# Fitting a nanobody to a helical patch on a TetR family regulator

This site poses the problem of covering a mostly greasy helical surface with a few polar groups mixed in. Leucines, alanines and aromatic rings offer little to hydrogen bond with, so a binder has to match their shape while also accommodating a nearby aspartate. The target was a TetR family transcriptional regulator from Actinomycetes, and the binder was a nanobody (VHH).

Target sequence: MTPGRRGLQPRKQPRQARAELTKQRILTAAAHVFAEYGYAAGTTNRIAERARISIGSLYQYYPNKDAILAELLIRHLAREGA

Starting nanobody: QVQLQESGGGLVQPGGSLRLSCAASGSISSLDFLGWYRQDPGKGRELVALISRGGRTNYAGSVKGRFTISRDNAKNTVYLEMSSLKPEDTAVYYCNAARLTGGVSFETFWGQGTQVTVSS

Predicted structure:
Amino acid sequence: MTPGRRGLQPRKQPRQARAELTKQRILTAAAHVFAEYGYAAGTTNRIAERARISIGSLYQYYPNKDAILAELLIRHLAREGA
Amino acid sequence: QVQLQESGGGLVQPGGSLRLSCAASGSISSLDFLGWYRQDPGKGRELVALISRGGRTNYAGSVKGRFTISRDNAKNTVYLEMSSLKPEDTAVYYCNAARLTGGVSFETFWGQGTQVTVSS
Repeated sequence: MTPGRRGLQPRKQPRQARAELTKQRILTAAAHVFAEYGYAAGTTNRIAERARISIGSLYQYYPNKDAILAELLIRHLAREGA
Repeated sequence: QVQLQESGGGLVQPGGSLRLSCAASGSISSLDFLGWYRQDPGKGRELVALISRGGRTNYAGSVKGRFTISRDNAKNTVYLEMSSLKPEDTAVYYCNAARLTGGVSFETFWGQGTQVTVSS
């Protein structure tokens, strides 16, 4: 399926890969929560509920929703190739 | 449309300081994020510093403790105070503004860039 996975660089450690998947789940959930409720009413509790993680686990990755929105922006700008 | 103009770049010796300014053509109080990015030749733009509408800041690890972002809403200006400059900080620095639009889309605005060169 993915023939281009061969590289000379080290692969991410399994723990780092799982953390990135969890971050992606949080960001995807945040996108939906912000779209549905708006930013002001899009609370971290709602994000955690949609991501199916505890609120405590969410805070291990992001201390507040400004940090979540900042990461969404950063990834958006990286996709622009700027 | 928000137009951004950077100033304050230049040549400085290692260990030196510079203050970058970014003047906006309109009110910055309604923007969700204001930030500074930099670009090395042959690379993509890298986040340097970001400040939210509420004043929360985010810094690249390589500049934390040396750089300070701030905003002056009355002057519609964003600043980057750079100290303890290193040759690796040499780059074109861009001001960016962003507004969240409907969910996860962003309306973004870029300045033209200002060159910072750190060399002995």

All structures and outcomes here were computed, and none was measured in an assay. Numbering runs sequentially along each chain and follows no antibody scheme. Mutations always refer to the binder, and each candidate was built on and compared with the working design, meaning the best one up to that point.

## 1. G102S

G102, in CDR3, had no steady contact with the target. G102S was expected to leave the strength of the complex about unchanged, so it was not adopted. Serine found no lasting partner either, which probably explains the indifference.

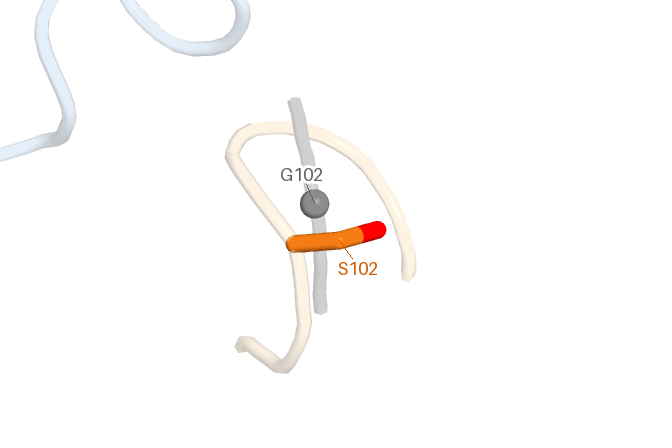
G102S, with no target residue near enough to draw; close-ups show the old side chain in gray, the new one in orange and target residues in blue. These views use one predicted model apiece and draw its polar contacts as dashes; a bond that most other predictions lack is treated as absent in the text.

## 2. F106V

The CDR3 ring of F106 lay against target L69, L72, L73 and H76. Given F106V, the candidate was expected to fall far short of the working design in binding. No reliable pose emerged, but valine is plausibly too short to span that patch.

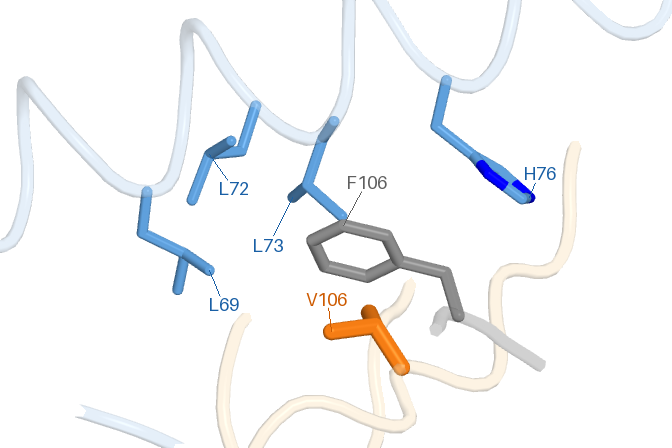
F106V with target L69, L72, L73 and H76.

## 3. L50F + L100I

L50 in CDR2 rested on target A70 and L73, while L100 in CDR3 touched target Y39 and L69. With both mutations, the binder's predicted hold was weaker. Its placement was uncertain, and this pair alone could not separate the effect of extra bulk at 50 from that of altered branching at 100.

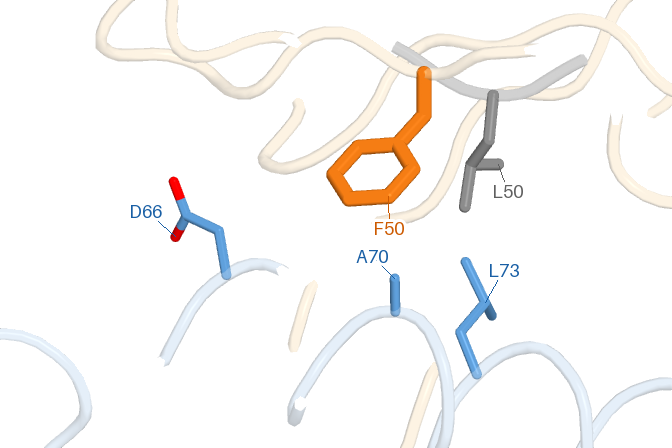
L50F with target D66, A70 and L73.

## 4. L50F

Here only L50, the neighbor of target A70 and L73, changed. The candidate was dropped, with worse predicted binding. Again there was no trustworthy pose. A phenyl ring may be too bulky this close to the helix, and L100I was not needed to produce a loss.

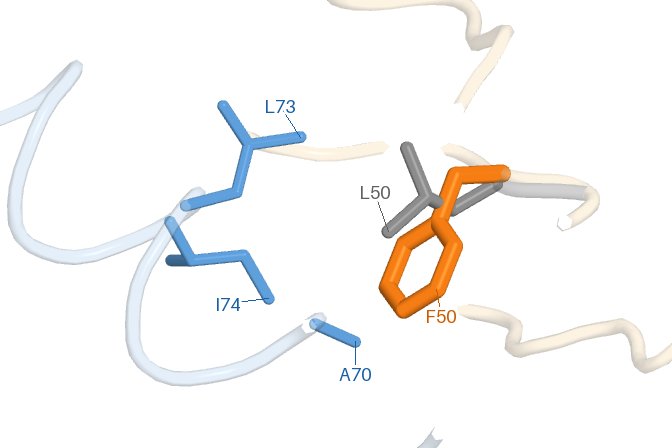
L50F, laid onto the earlier design's pose, with target A70, L73 and I74.

## 5. F33L

F33 in CDR1 sat against target L69, A70 and L73. If I had to sum up the prediction for F33L, it would be "far better", and this became the working design.

Leucine kept L69 and L73 but gave up A70, while binder L100 gained target F34. My inference is that a smaller, more flexible hydrophobe let the neighboring loops settle more comfortably onto the target.

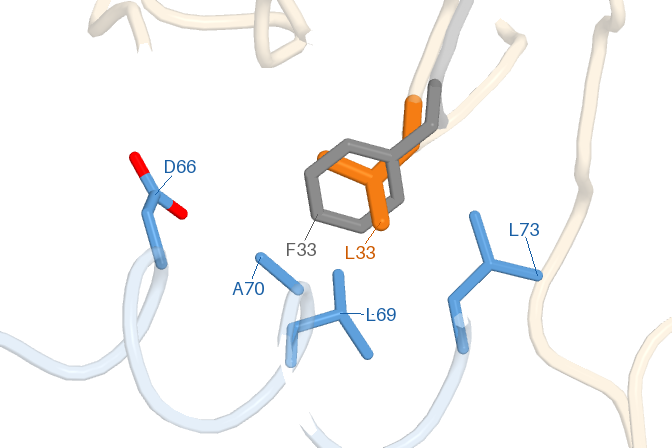
F33L with target D66, L69, A70 and L73.

## 6. V104W + F106Y

In CDR3, V104 touched target A31, and F106 covered target L69, L72, L73 and H76. This binder came out as a far weaker predicted hit than the working design.

W104 moved to A35, and Y106 retained only L73. Binder D32, L33 and Y37 picked up target Y39, D66 and I74 respectively, while binder R56 lost its packing on D66. The larger side chains may have unseated CDR3, though neither can be blamed individually.

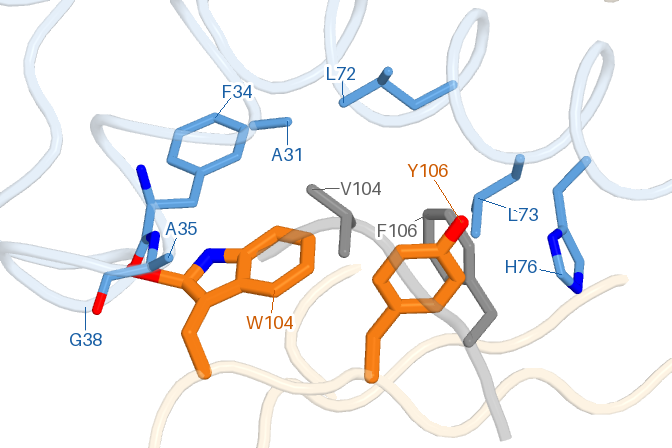
V104W + F106Y with target A31, F34, A35, G38, L72, L73 and H76.

## 7. R56Q + F106L

R56 in CDR2 leaned on target N64 and formed a salt bridge with target D66, and F106 occupied its leucine-rich patch. The pair was expected to weaken the complex greatly. No dependable pose resulted, and because a charge and a ring disappeared together, their shares of the loss stayed unknown.

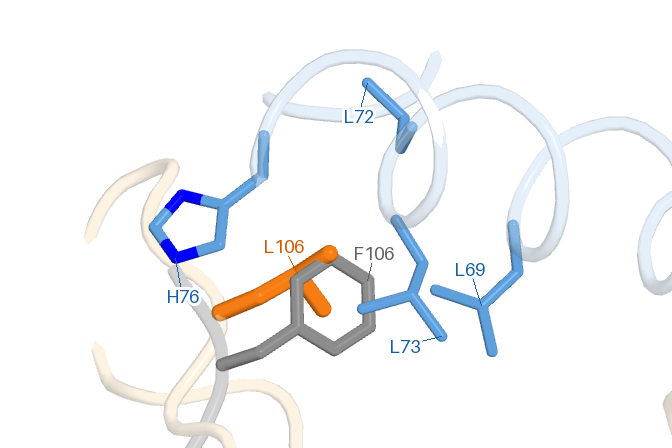
F106L with target L69, L72, L73 and H76.

## 8. L100F + F106D

L100 now contacted target F34, Y39 and L69, sharing that last residue with F106. Given these mutations, predicted binding fell far below that of the working design. The binder could not be placed with confidence. A carboxylate among leucines was a likely liability, but the ring at 100 could also have contributed.

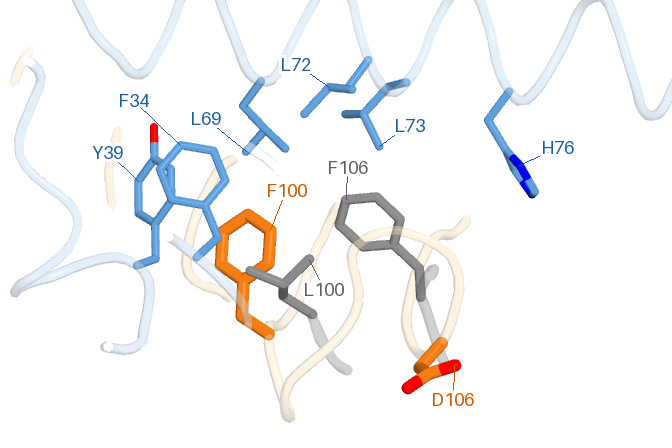
L100F + F106D with target F34, Y39, L69, L72, L73 and H76.

## 9. L50P

In the working design, L50 touched only target A70. With L50P, the modelled hold was about the same, so leucine stayed. Proline kept the A70 contact, suggesting that a compact nonpolar residue was enough there.

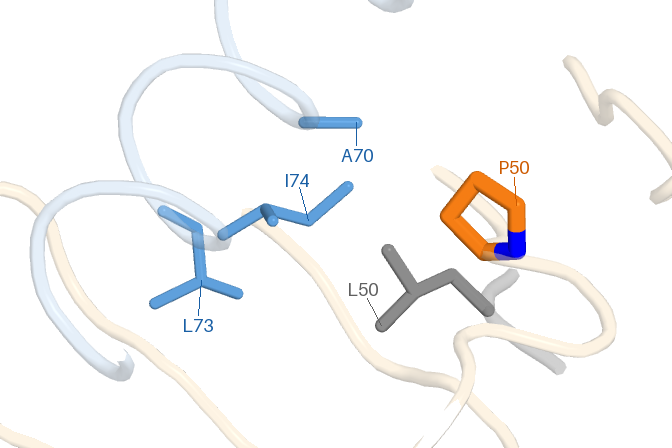
L50P with target A70, L73 and I74.

## 10. S52K + F106D

S52 in CDR2 hydrogen bonded to target D66, while F106 lay on target L69, L72, L73 and H76. This candidate was dropped for far worse predicted binding.

K52 formed a salt bridge with D66, but D106 had no steady partner and the pose shifted. Binder R56 lost D66 and binder L100 lost F34, while the framework gained target A70 and I74. The lysine apparently just replaced the arginine's salt bridge, leaving little to offset the uncovered hydrophobic patch.

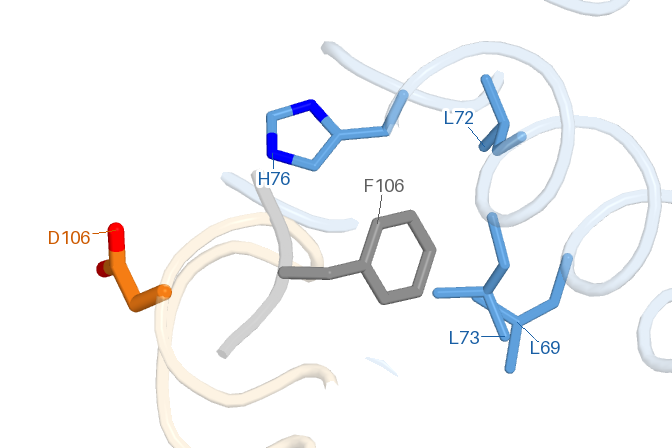
F106D with target L69, L72, L73 and H76.

## 11. L33K + G103V

L33 contacted target L69 and L73, and G103 in CDR3 only grazed target A31, F34 and A35. In short, the prediction was "far worse".

K33 hydrogen bonded to the D66 backbone and lay along L69, A70 and L73, while V103 met A31 and A35. The added contacts do not explain the loss. Burying a charge or restricting a glycine's backbone could each have been costly.

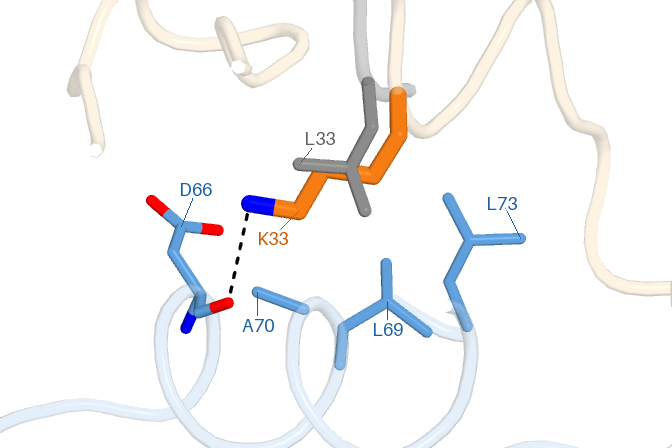
L33K with target D66, L69, A70 and L73.

## 12. R56S + N58M

R56 touched target N64 and paired with target D66, whereas N58, also in CDR2, only brushed target A70. This binder was a stronger predicted hit and became the working design.

S56 hydrogen bonded to D66, and M58 settled onto A67 and A70. A short polar contact plus better nonpolar coverage may have outweighed the lost salt bridge, although neither mutation was tested alone.

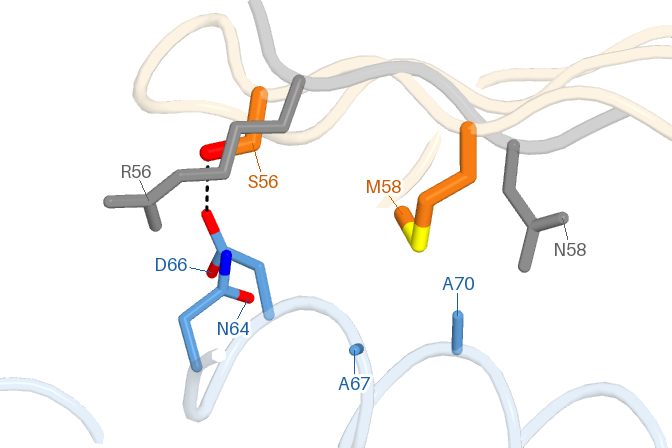
R56S + N58M with target N64, D66, A67 and A70.

## 13. L100K

L100 nestled against target F34, Y39 and L69. L100K was expected to weaken the complex. Lysine kept only F34, and binder V104 lost target A31. A charged tip probably suited this hydrophobic corner poorly and loosened the adjoining loop.

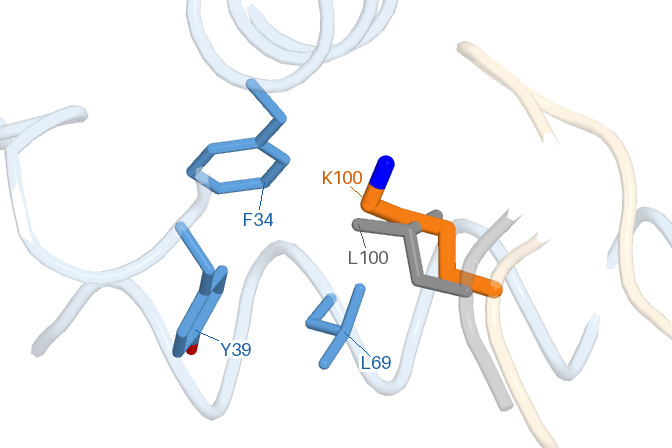
L100K with target F34, Y39 and L69.

## 14. F106I

F106 still spanned target L69, L72, L73 and H76. Given F106I, the candidate was expected to bind far less well than the working design. Isoleucine held the others but missed L69, and binder S56 lost its packing on D66. As with valine, hydrophobicity seemed insufficient without the ring's reach and flat shape.

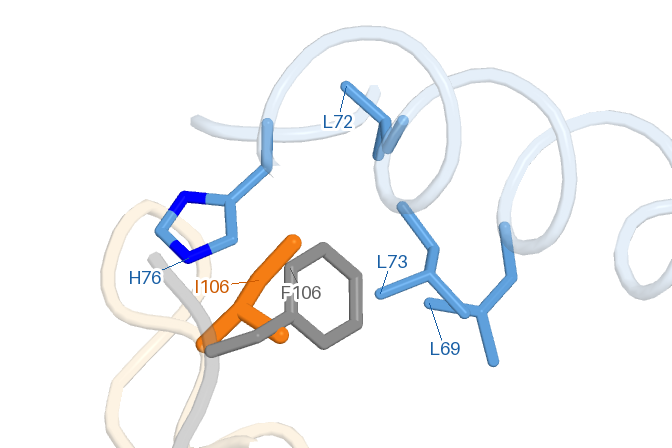
F106I with target L69, L72, L73 and H76.

## 15. S52L

S52 sat against target D66 and donated a hydrogen bond to it. In the S52L candidate, the predicted hold was weaker. Leucine still touched D66 but could not hydrogen bond, likely leaving the carboxylate partly covered and less well satisfied.

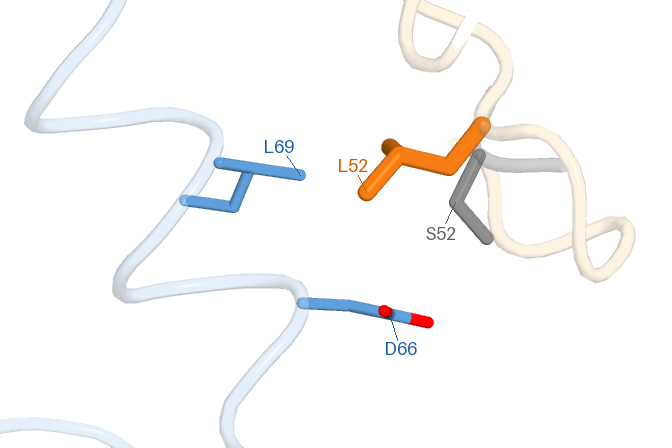
S52L with target D66 and L69.

## 16. F106D

This time aspartate alone replaced the ring lying on target L69, L72, L73 and H76. The candidate was dropped, with far worse computed binding. No convincing pose was found. Trading the ring for a small, charged group may therefore have been enough to account for the losses in candidates 8 and 10.

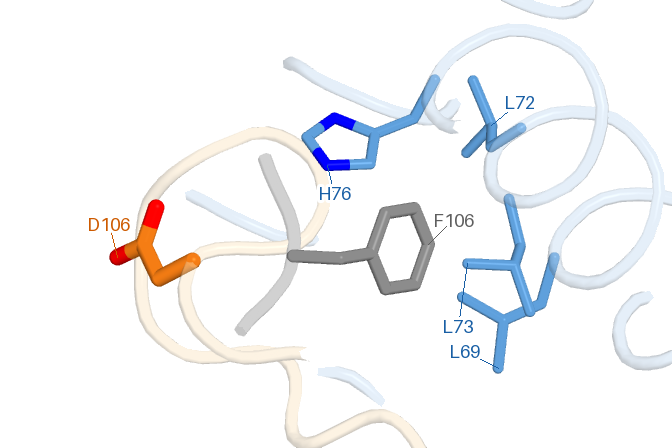
F106D, laid onto the earlier design's pose, with target L69, L72, L73 and H76.

## 17. L31F + L50I

L31 in CDR1 had no steady target contact, and L50 rested on target A70. In a word, the prediction was "better", and both mutations entered the working design.

I50 kept A70 and added I74, while F31 made no lasting contact. Isoleucine's branching may have fitted the helix better without phenylalanine's bulk, but an indirect contribution from F31 could not be excluded.

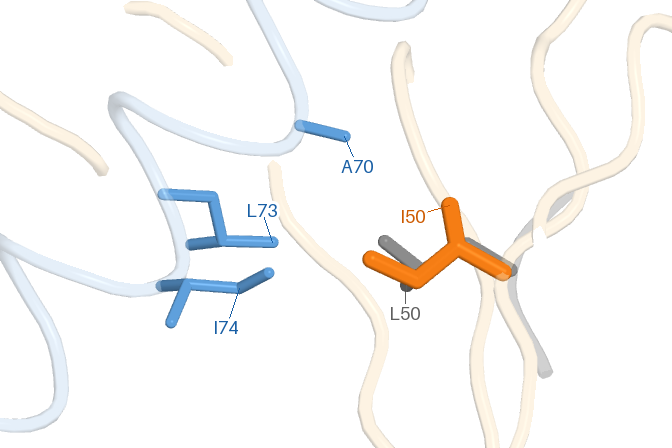
L50I with target A70, L73 and I74.

## 18. L33V + F106S

L33 by now touched target L69, A70 and L73, next to F106 on L69, L72, L73 and H76. This binder was a far weaker predicted hit than the working design. It had no reliable pose. Shrinking both residues probably stripped much of the cover from L69 and L73.

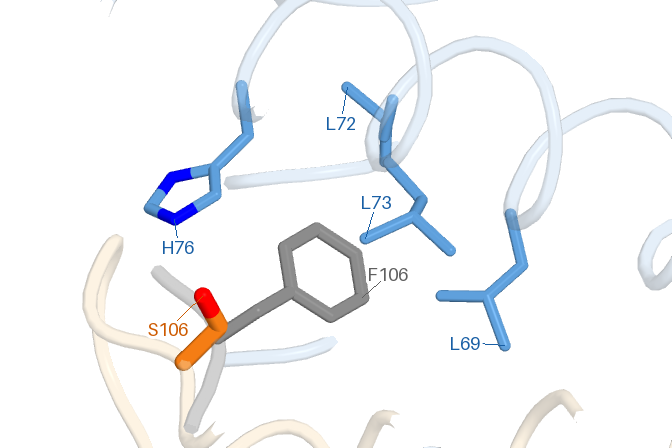
F106S, laid onto the earlier design's pose, with target L69, L72, L73 and H76.

## 19. L33H + N96R

L33 lay on target L69, A70 and L73, and N96 in CDR3 just skimmed target L73 and L77. Together, the mutations were expected to weaken the complex greatly.

H33 kept the same partners and R96 reached L73, but binder I50, S56 and T108 lost their packing on target I74, D66 and L77 respectively. Polar bulk around L73 may have disturbed the wider interface, with each mutation's share unresolved.

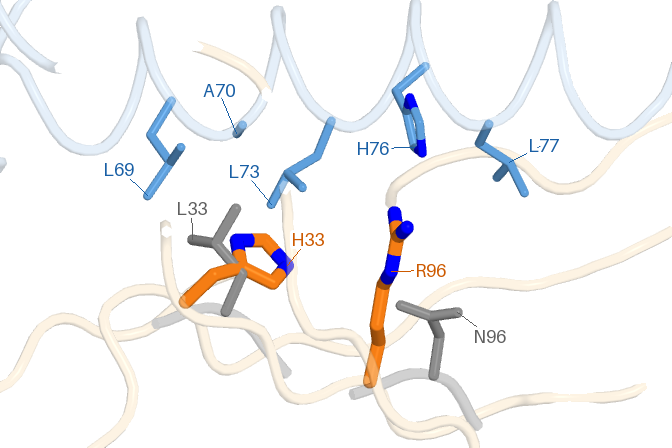
L33H + N96R with target L69, A70, L73, H76 and L77.

## The final design and what the target wants

Candidate 17 was the overall best, carrying L31F + F33L + L50I + R56S + N58M. It had a confidently modelled interface and was predicted to bind far better than the starting nanobody.

Final sequence: QVQLQESGGGLVQPGGSLRLSCAASGSISSFDLLGWYRQDPGKGRELVAIISRGGSTMYAGSVKGRFTISRDNAKNTVYLEMSSLKPEDTAVYYCNAARLTGGVSFETFWGQGTQVTVSS

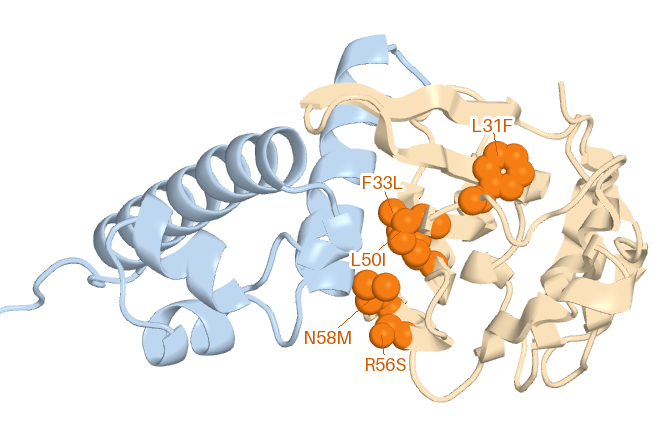
The final complex, with the target in pale blue, the binder in pale orange and side chains that differ from the start as orange spheres.

The predictions favor a well-fitted nonpolar surface over target L69 to L77. Binder position 106 wants phenylalanine across L69, L72, L73 and H76. Every candidate that replaced it fared far worse, including valine, isoleucine and aspartate on their own. At 33, leucine was much preferred to phenylalanine, and at 100, leucine suited target F34, Y39 and L69 better than lysine did.

Around target A67, A70 and I74, the favored design had isoleucine at 50 and methionine at 58. At target D66, it had small hydrogen-bond donors at 52 and 56, with no salt bridge required. Of these, the choices at 50, 56 and 58 were supported only as parts of pairs. Binder Y37, T108 and W110 covered target L77, with L47 on I74 and A98 on L73, although none of them was varied.

The predictions argue against shrinking the ring at 106, putting phenylalanine at 50, removing the hydrogen bond at 52, or placing charge on the hydrophobic patches. They also caution against judging a design by added contacts, since several candidates gained some and still lost predicted affinity.